Biochemist: The target is a MarR family winged helix-turn-helix transcriptional regulator from Paracoccus.

Its sequence is: MSLSPLPTSLAGLLHVTSRALSRSIEERTRDRALSSSQWRLLVVLLKQGPMRQVRLAEALGVEPISVSRLVDRMVQSGWVERTADPDDRRAHIVHPTPRATASLASLGNVAEATADLALADFSPQERADLVAMLRRLRLAERRALSGDRERQPAPGAHPDRLRPARPGGGLRGGREPPRRGG

The starting minibinder is: GTGPFKELKKQVEDYLKEKKAEGDPDLDEFIAELEDDLRQFDEALNEYIDALGKSDETRLKAFVKLVLFFTDLKLSFMALQAIARRSAAKKAA

A model of the two together, with the target as the first chain:
């Protein structure tokens, strides 16, 4: 998505700021050949476990075609692998490789250091206040999604897209099985 | 080797006990979120401890998962501290 050089809305400002931080992380991790998108995908897999590509797209908040291309590149580069889903032979489960785990073990320090530099002019209280305000926003979004979930009751272990025609857990307009959270 | 993880766990547990005793309803959602993050962190910590006698790959995977939940726990802790400070200031005014 291309935004103007100056943000014109709060949503635009948040988007541009998030992209700027992602670029800073990528510059500091260039020698490991792991982009911000690849990092985010691996974090999801390590926190939530292996999953189908459609669920991964939902967790990342991106379109399935974008995830498909990203996973293709990551298989080719040795970051992930696909296995057939035993419950549906046409679906594939994406797994992180041992190389991916090792890279994430080393990348945590770089991401933390990058955030510290970006926030160097913020006091500890200002940093805590920013985190609290962002979590308040997230809680408001969760309430809106929970209201939708109650009218359409389905298990929700993944971030939902805000579109009404939800591509969600496979039962909401497709024949994908719902995710089972741990 | 798990000292910093156990130290944060104790700090969060003590803080939760204190804030729950205060009974401030403005904190309820933040308390609930911190409790959930603490639970997931504690599960990841136990998984890592169990993995110490296992393969390098198993141990490393459990460690990375632990670090990710440690980060979530720190953020939830910071958020509750900030909200509690704001709520106390409102009551003093």
């Amino acid at each position: 998505m291309s935004l103007s050089p100056l943000p014109t809305s709060l949503a635009g400002l948040l988007h541009v700021t998030s992209r700027a931080l992602s670029r800073s992380i990528e510059e500091r991790t260039r020698d490991r050949a792991l982009s911000s998108s690849q990092w985010r995908l691996l974090v999801v897999l390590l926190k939530q476990g292996p999953m189908r590509q459609v669920r991964l797209a939902e967790a990342l908040g991106v379109e399935p075609i974008s995830v498909s291309r990203l996973v293709d590149r990551m298989v080719q580069s040795g970051w992930v692998e696909r296995t057939a889903d035993p419950d549906d032979r046409r679906a594939h489960i994406v797994h992180p490789t041992p190389r991916a785990t090792a890279s994430l073990a080393s990348l945590g320090n770089v991401a933390e250091a990058t955030a510290d530099l970006a926030l160097a002019d913020f006091s500890p209280q200002e940093r805590a206040d920013l985190v609290a305000m962002l979590r308040r926003l997230r809680l408001a979004e969760r309430r809106a999604l929970s209201g939708d979930r109650e009218r359409q009751p389905a298990p929700g272990a993944h971030p939902d897209r805000l579109r009404p025609a939800r591509p969600g857990g496979g039962l909401r307009g497709g024949r994908e099985p719902p995710r089972r959270g741990g | 080797g798990t000292g910093p993880f156990k130290e944060l766990k104790k700090q969060v547990e003590d803080y939760l006990k204190e804030k729950k005793a205060e009974g401030d309803p403005d904190l309820d959602e933040f308390i609930a979120e911190l409790e959930d993050d603490l639970r997931q962190f504690d599960e990841a910590l136990n998984e890592y401890i169990d993995a110490l006698g296992k393969s390098d790959e198993t141990r490393l995977k459990a460690f990375v998962k632990l670090v990710l939940f440690f980060t979530d726990l720190k953020l939830s802790f910071m958020a509750l501290q900030a909200i509690a400070r704001r709520s106390a200031a409102k009551k003093a005014a």

Structural biologist: Every structure and binding effect we discuss is predicted by computation, not measured.

Biochemist: The first trial is A79R, in the binder's third helix. How does it fare?

Structural biologist: It scores below the starting design, which remains our baseline. A methyl group gives way to a long, positively charged side chain, but neither design has a reliable placement on the target, so I cannot tie the loss to a contact.

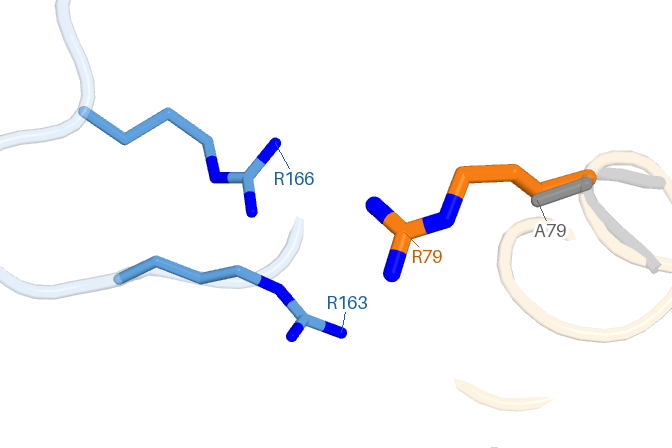
A79R near target R163 and R166, with the old binder laid onto the new pose; the old side chain is gray, the new one orange and target residues blue. These views use one predicted model apiece and draw its polar contacts as dashes; a bond that most other predictions lack is treated as absent in the text.

Biochemist: What about a hydrophobic residue there, A79L?

Structural biologist: Predicted binding is weaker, and alanine stays. Leucine adds bulk without charge, which suggests that arginine's charge is not the whole problem. The binding geometry is still uncertain.

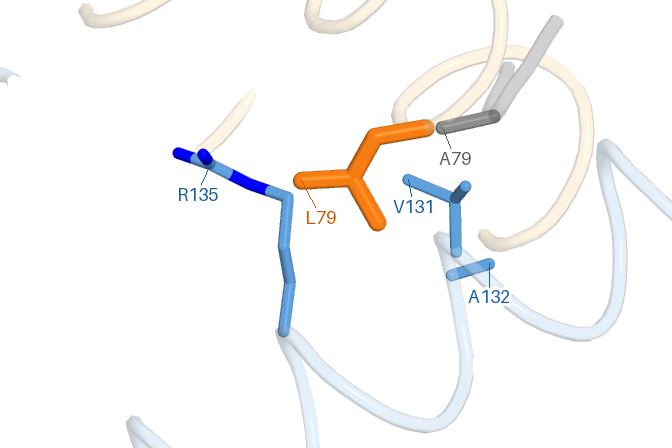
A79L, shown with target V131, A132 and R135.

Biochemist: And A82L, about a turn further along that helix?

Structural biologist: That is also a poorer predicted binder than the baseline, so it is dropped. Extra hydrophobic surface generally helps only where there is room to bury it, though without a trustworthy pose I cannot say whether room is lacking here.

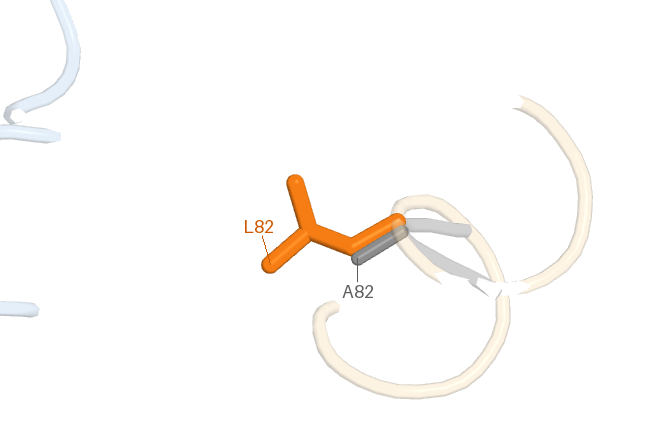
A82L, with the old binder laid onto the new pose and no target residue near enough to draw.

Biochemist: What does E57K do?

Structural biologist: It leaves predicted binding about the same, and the baseline keeps glutamate. The substitution reverses a charge near the beginning of the third helix, but neither version docks convincingly enough to assign it a partner.

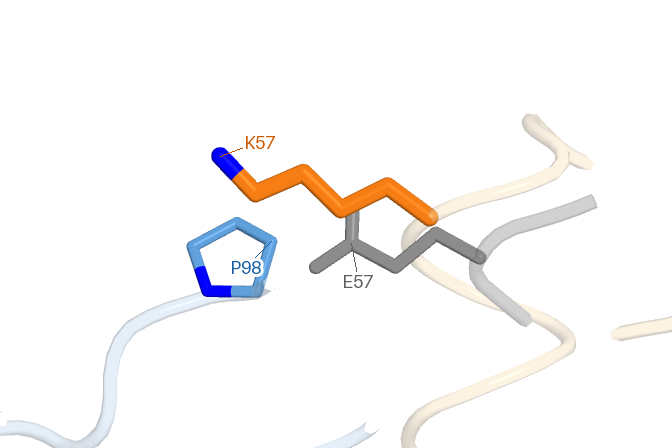
E57K, shown with target P98.

Biochemist: Back at binder position 79, how does A79Q compare?

Structural biologist: It is expected to be a weaker binder and is not kept. Charged, hydrophobic and neutral polar replacements all lose to alanine. All are larger, so size is a plausible cause, although there are no dependable contacts to confirm it.

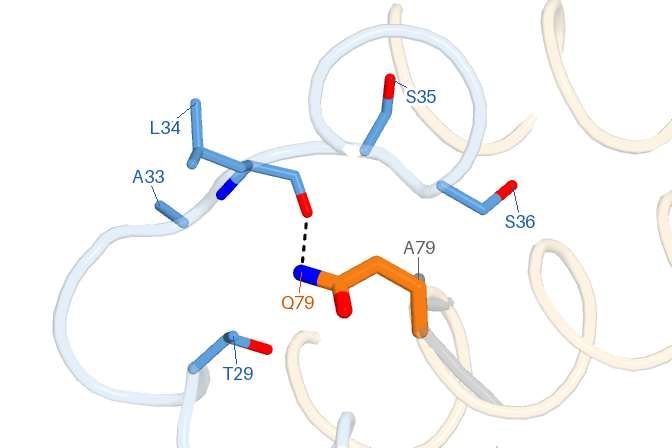
A79Q near target T29, A33, L34, S35 and S36, with the old binder laid onto the new pose.

Biochemist: What happens with V64Y, also in the third helix?

Structural biologist: It scores below the baseline, so valine stays. A compact branched side chain becomes a large aromatic one with a hydroxyl group. With both poses uncertain, the structural cause is open.

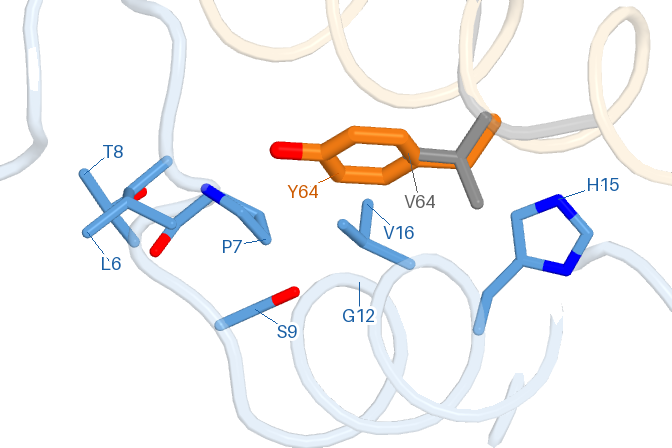
V64Y near target residues including L6, P7, H15 and V16, with the old binder laid onto the new pose.

Biochemist: And A79K?

Structural biologist: Lysine makes a poorer predicted binder too, leaving the starting design as the baseline. There is again no credible pose to inspect, but the result fits the inference that binder position 79 prefers a small side chain.

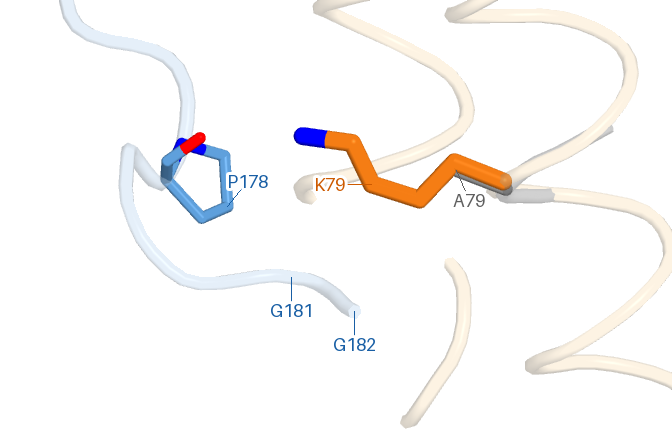
A79K near target P178, G181 and G182, with the old binder laid onto the new pose.

Biochemist: How does F69L, in the middle of the third helix, fare?

Structural biologist: It is a better predicted binder and becomes the baseline. The binder now has a defined placement, in which its L69 just grazes target K47. So light a contact hardly explains the gain. Perhaps leucine keeps the position hydrophobic while fitting more easily than the aromatic ring.

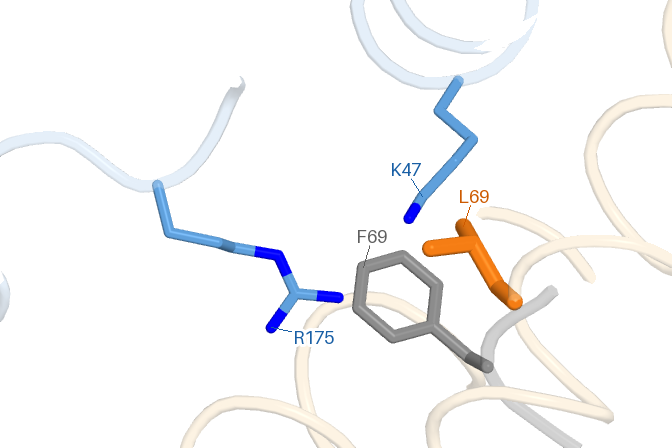
F69L, shown with target K47 and R175.

Biochemist: On that baseline, what does E33D do in the second helix?

Structural biologist: Predicted binding is far weaker, so glutamate stays. Binder E33 lies against target R135 and R161 and forms salt bridges with both, whereas the aspartate variant has no reliable pose. Aspartate carries the same charge but is one methylene shorter, so I infer that reach matters here as well as charge.

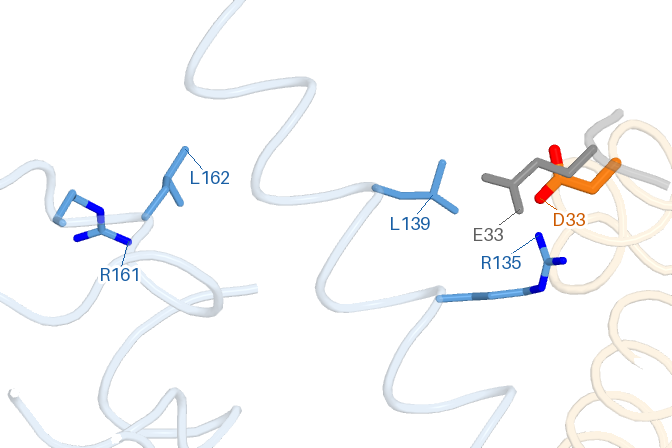
E33D, shown with target R135, L139, R161 and L162.

Biochemist: What about F70R, in the third helix?

Structural biologist: It scores far above the baseline, which now becomes F69L+F70R. Neither phenylalanine nor arginine holds a consistent contact with the target, but contacts appear elsewhere: binder T71 settles against target E112, and binder A79 against target R135. The benefit therefore looks indirect. Exchanging an aromatic ring for a flexible, charged side chain may change how the helix seats itself.

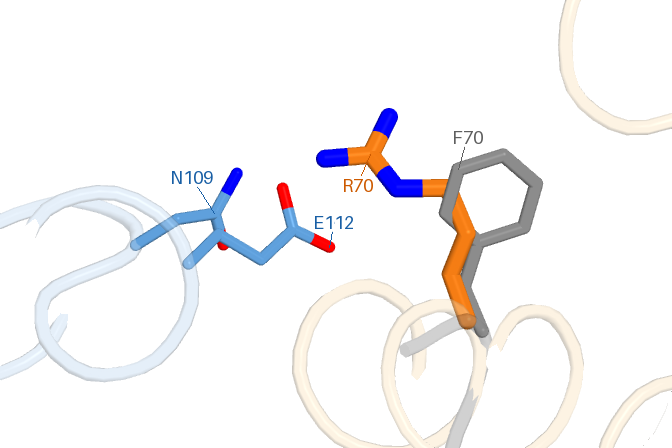
F70R, shown with target N109 and E112.

Biochemist: Toward the end of that helix, what is the effect of R85A?

Structural biologist: Predicted binding is essentially unchanged, and the baseline keeps arginine. Binder R85 rests against target Q125 and forms a salt bridge with target D129. Alanine has no lasting contact, and the packing of binder A79 against target R135 also disappears. These interactions seem dispensable; salt bridges often contribute little when water competes for the charges.

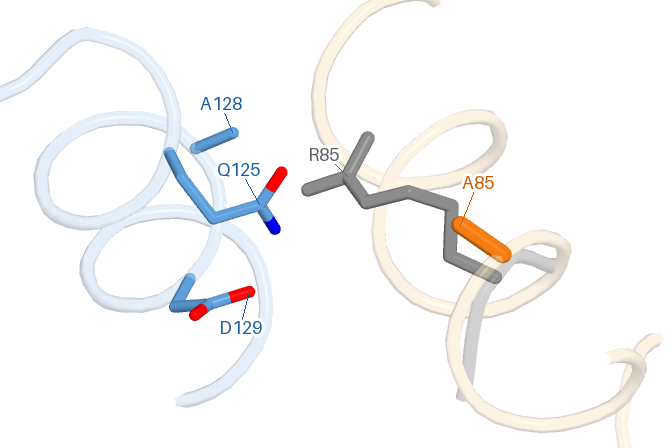
R85A, shown with target Q125, A128 and D129.

Biochemist: And T71R?

Structural biologist: That is predicted to destabilize the complex greatly, and it is rejected. Binder T71 both hydrogen-bonds to target E112 and packs against it, while with arginine the placement becomes uncertain. A positive charge might look attractive beside a glutamate, but this spot probably needs a short polar group that fits at close range.

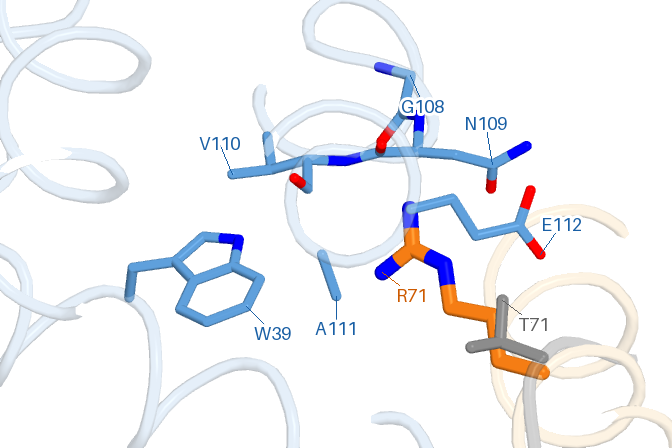
T71R near target residues including W39, N109 and E112, with the variant laid onto the earlier design's pose.

Biochemist: How does V64M compare with the baseline?

Structural biologist: It is expected to be a much weaker binder, so valine is retained. Binder V64 nestles against target L46 and A105, and the methionine variant no longer docks convincingly. Hydrophobicity alone is apparently not enough. Together with the tyrosine trial on the starting design, this suggests a space suited to a compact side chain.

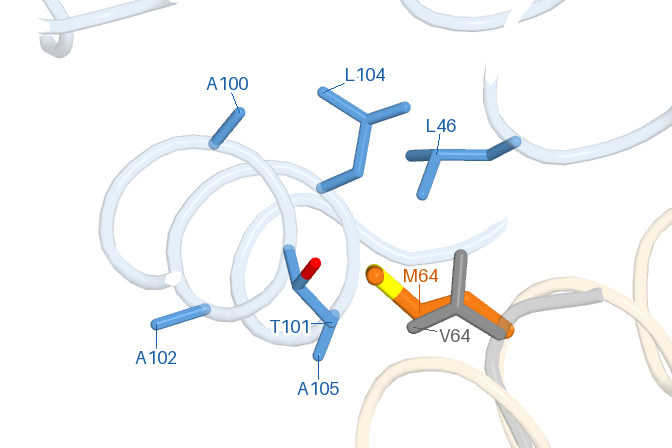
V64M near target residues including L46, T101 and A105, with the variant laid onto the earlier design's pose.

Biochemist: What does R85K give?

Structural biologist: It scores about level with the baseline and is not carried forward. Lysine makes a hydrogen bond to target Q125, replacing arginine's packing there and its salt bridge to target D129. With arginine, lysine and alanine all comparable, binder position 85 looks tolerant.

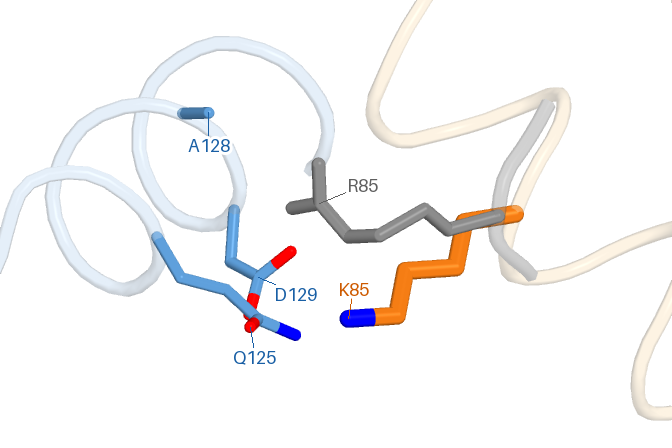
R85K, shown with target Q125, A128 and D129.

Biochemist: What about V67N, in the middle of the third helix?

Structural biologist: Predicted binding is stronger, making V67N+F69L+F70R the baseline. Valine and asparagine each only brush target N109, so the direct contact does not explain the gain. An amide may suit that polar neighborhood better. Binder T71, a turn away, now hydrogen-bonds to target N109 as well as E112, which could contribute.

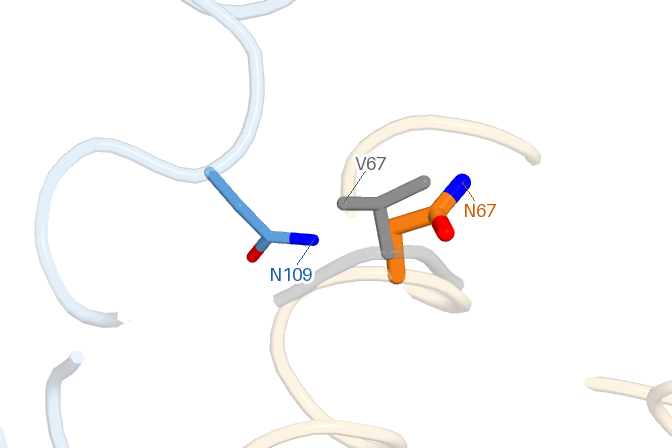
V67N, shown with target N109.

Biochemist: How does A82W fare?

Structural biologist: It is a far poorer predicted binder, and alanine stays. Both side chains lie against target A128, but with tryptophan the binder shifts, and its F30, in the second helix, loses its packing against target R135. The large ring probably forces the surfaces out of register. A need for something small would also fit the earlier A82L result.

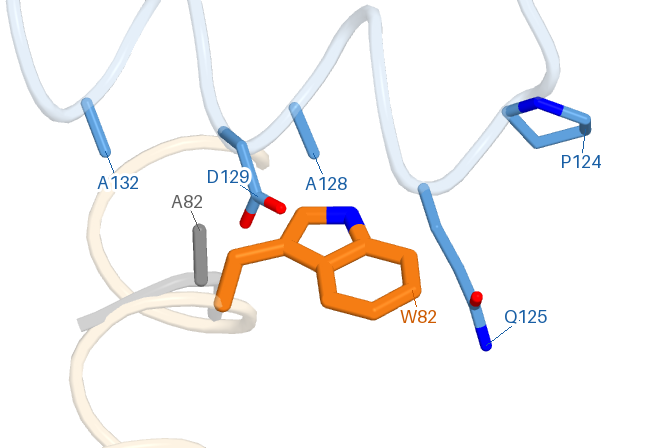
A82W, shown with target P124, Q125, A128, D129 and A132.

Biochemist: And K61H, early in the third helix?

Structural biologist: There is no appreciable change in predicted binding, so the baseline keeps lysine. Binder K61 sits against target T101, and histidine preserves that contact while also reaching target L46. Touching more of the target does not necessarily improve a design.

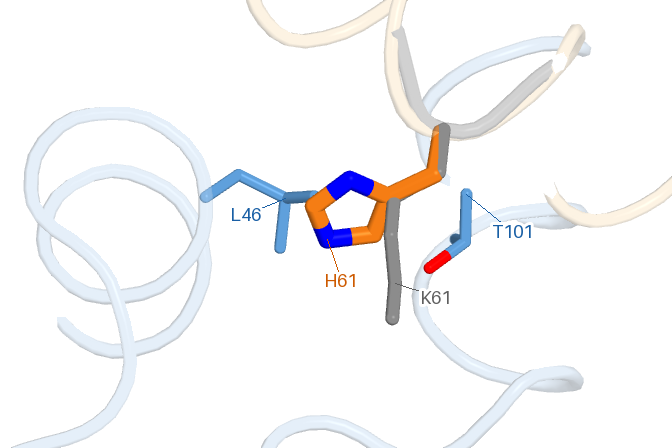
K61H, shown with target L46 and T101.

Biochemist: Which design ranks highest overall?

Structural biologist: V67N+F69L+F70R, which scores far above the starting design and has a confidently predicted interface.

Its sequence is: GTGPFKELKKQVEDYLKEKKAEGDPDLDEFIAELEDDLRQFDEALNEYIDALGKSDETRLKAFVKLNLLRTDLKLSFMALQAIARRSAAKKAA

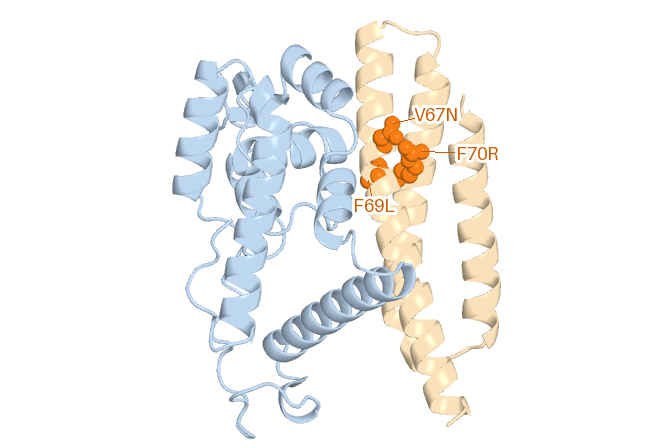
The whole final complex, with the target pale blue, the binder pale orange and the side chains changed by V67N+F69L+F70R as orange spheres.

Biochemist: So what does this target want from a binder?

Structural biologist: The predictions favor a closely fitting third helix, with aliphatic side chains along its early turns. Binder L60 and V64 together cover target L46, T101, A102 and A105, while binder L68 meets target V43 and K47. Target K47 also touches binder K65 and L69 and forms a salt bridge with binder D72.

The middle is polar. Binder T71 hydrogen-bonds to target N109 and E112, and binder K74 pairs with that same glutamate. Further along, binder L75 and M78 supply packing, the first against target V131 and the second against target R127 and A128. Small residues are favored at binder positions 79 and 82, where alanines face target A132 and A128.

The second helix serves an arginine-rich patch. Binder F30 lies against target R135, R136 and L139, while binder E29 and E33 form salt bridges with target R143 and R135, respectively. Many of these interface positions are never varied, so their roles rest on the modelled structure alone.

Biochemist: What should a designer keep, and what should be avoided?

Structural biologist: The predictions favor keeping binder N67, L69 and R70, even though they touch the target lightly or inconsistently. Binder positions 61 and 85 tolerate the substitutions tried, as does 57 in the starting design. What the predictions disfavor is shortening binder E33 or enlarging binder V64, T71, A79 or A82. This target appears to want a full-length glutamate reaching its R135, and compact side chains where the third helix comes close.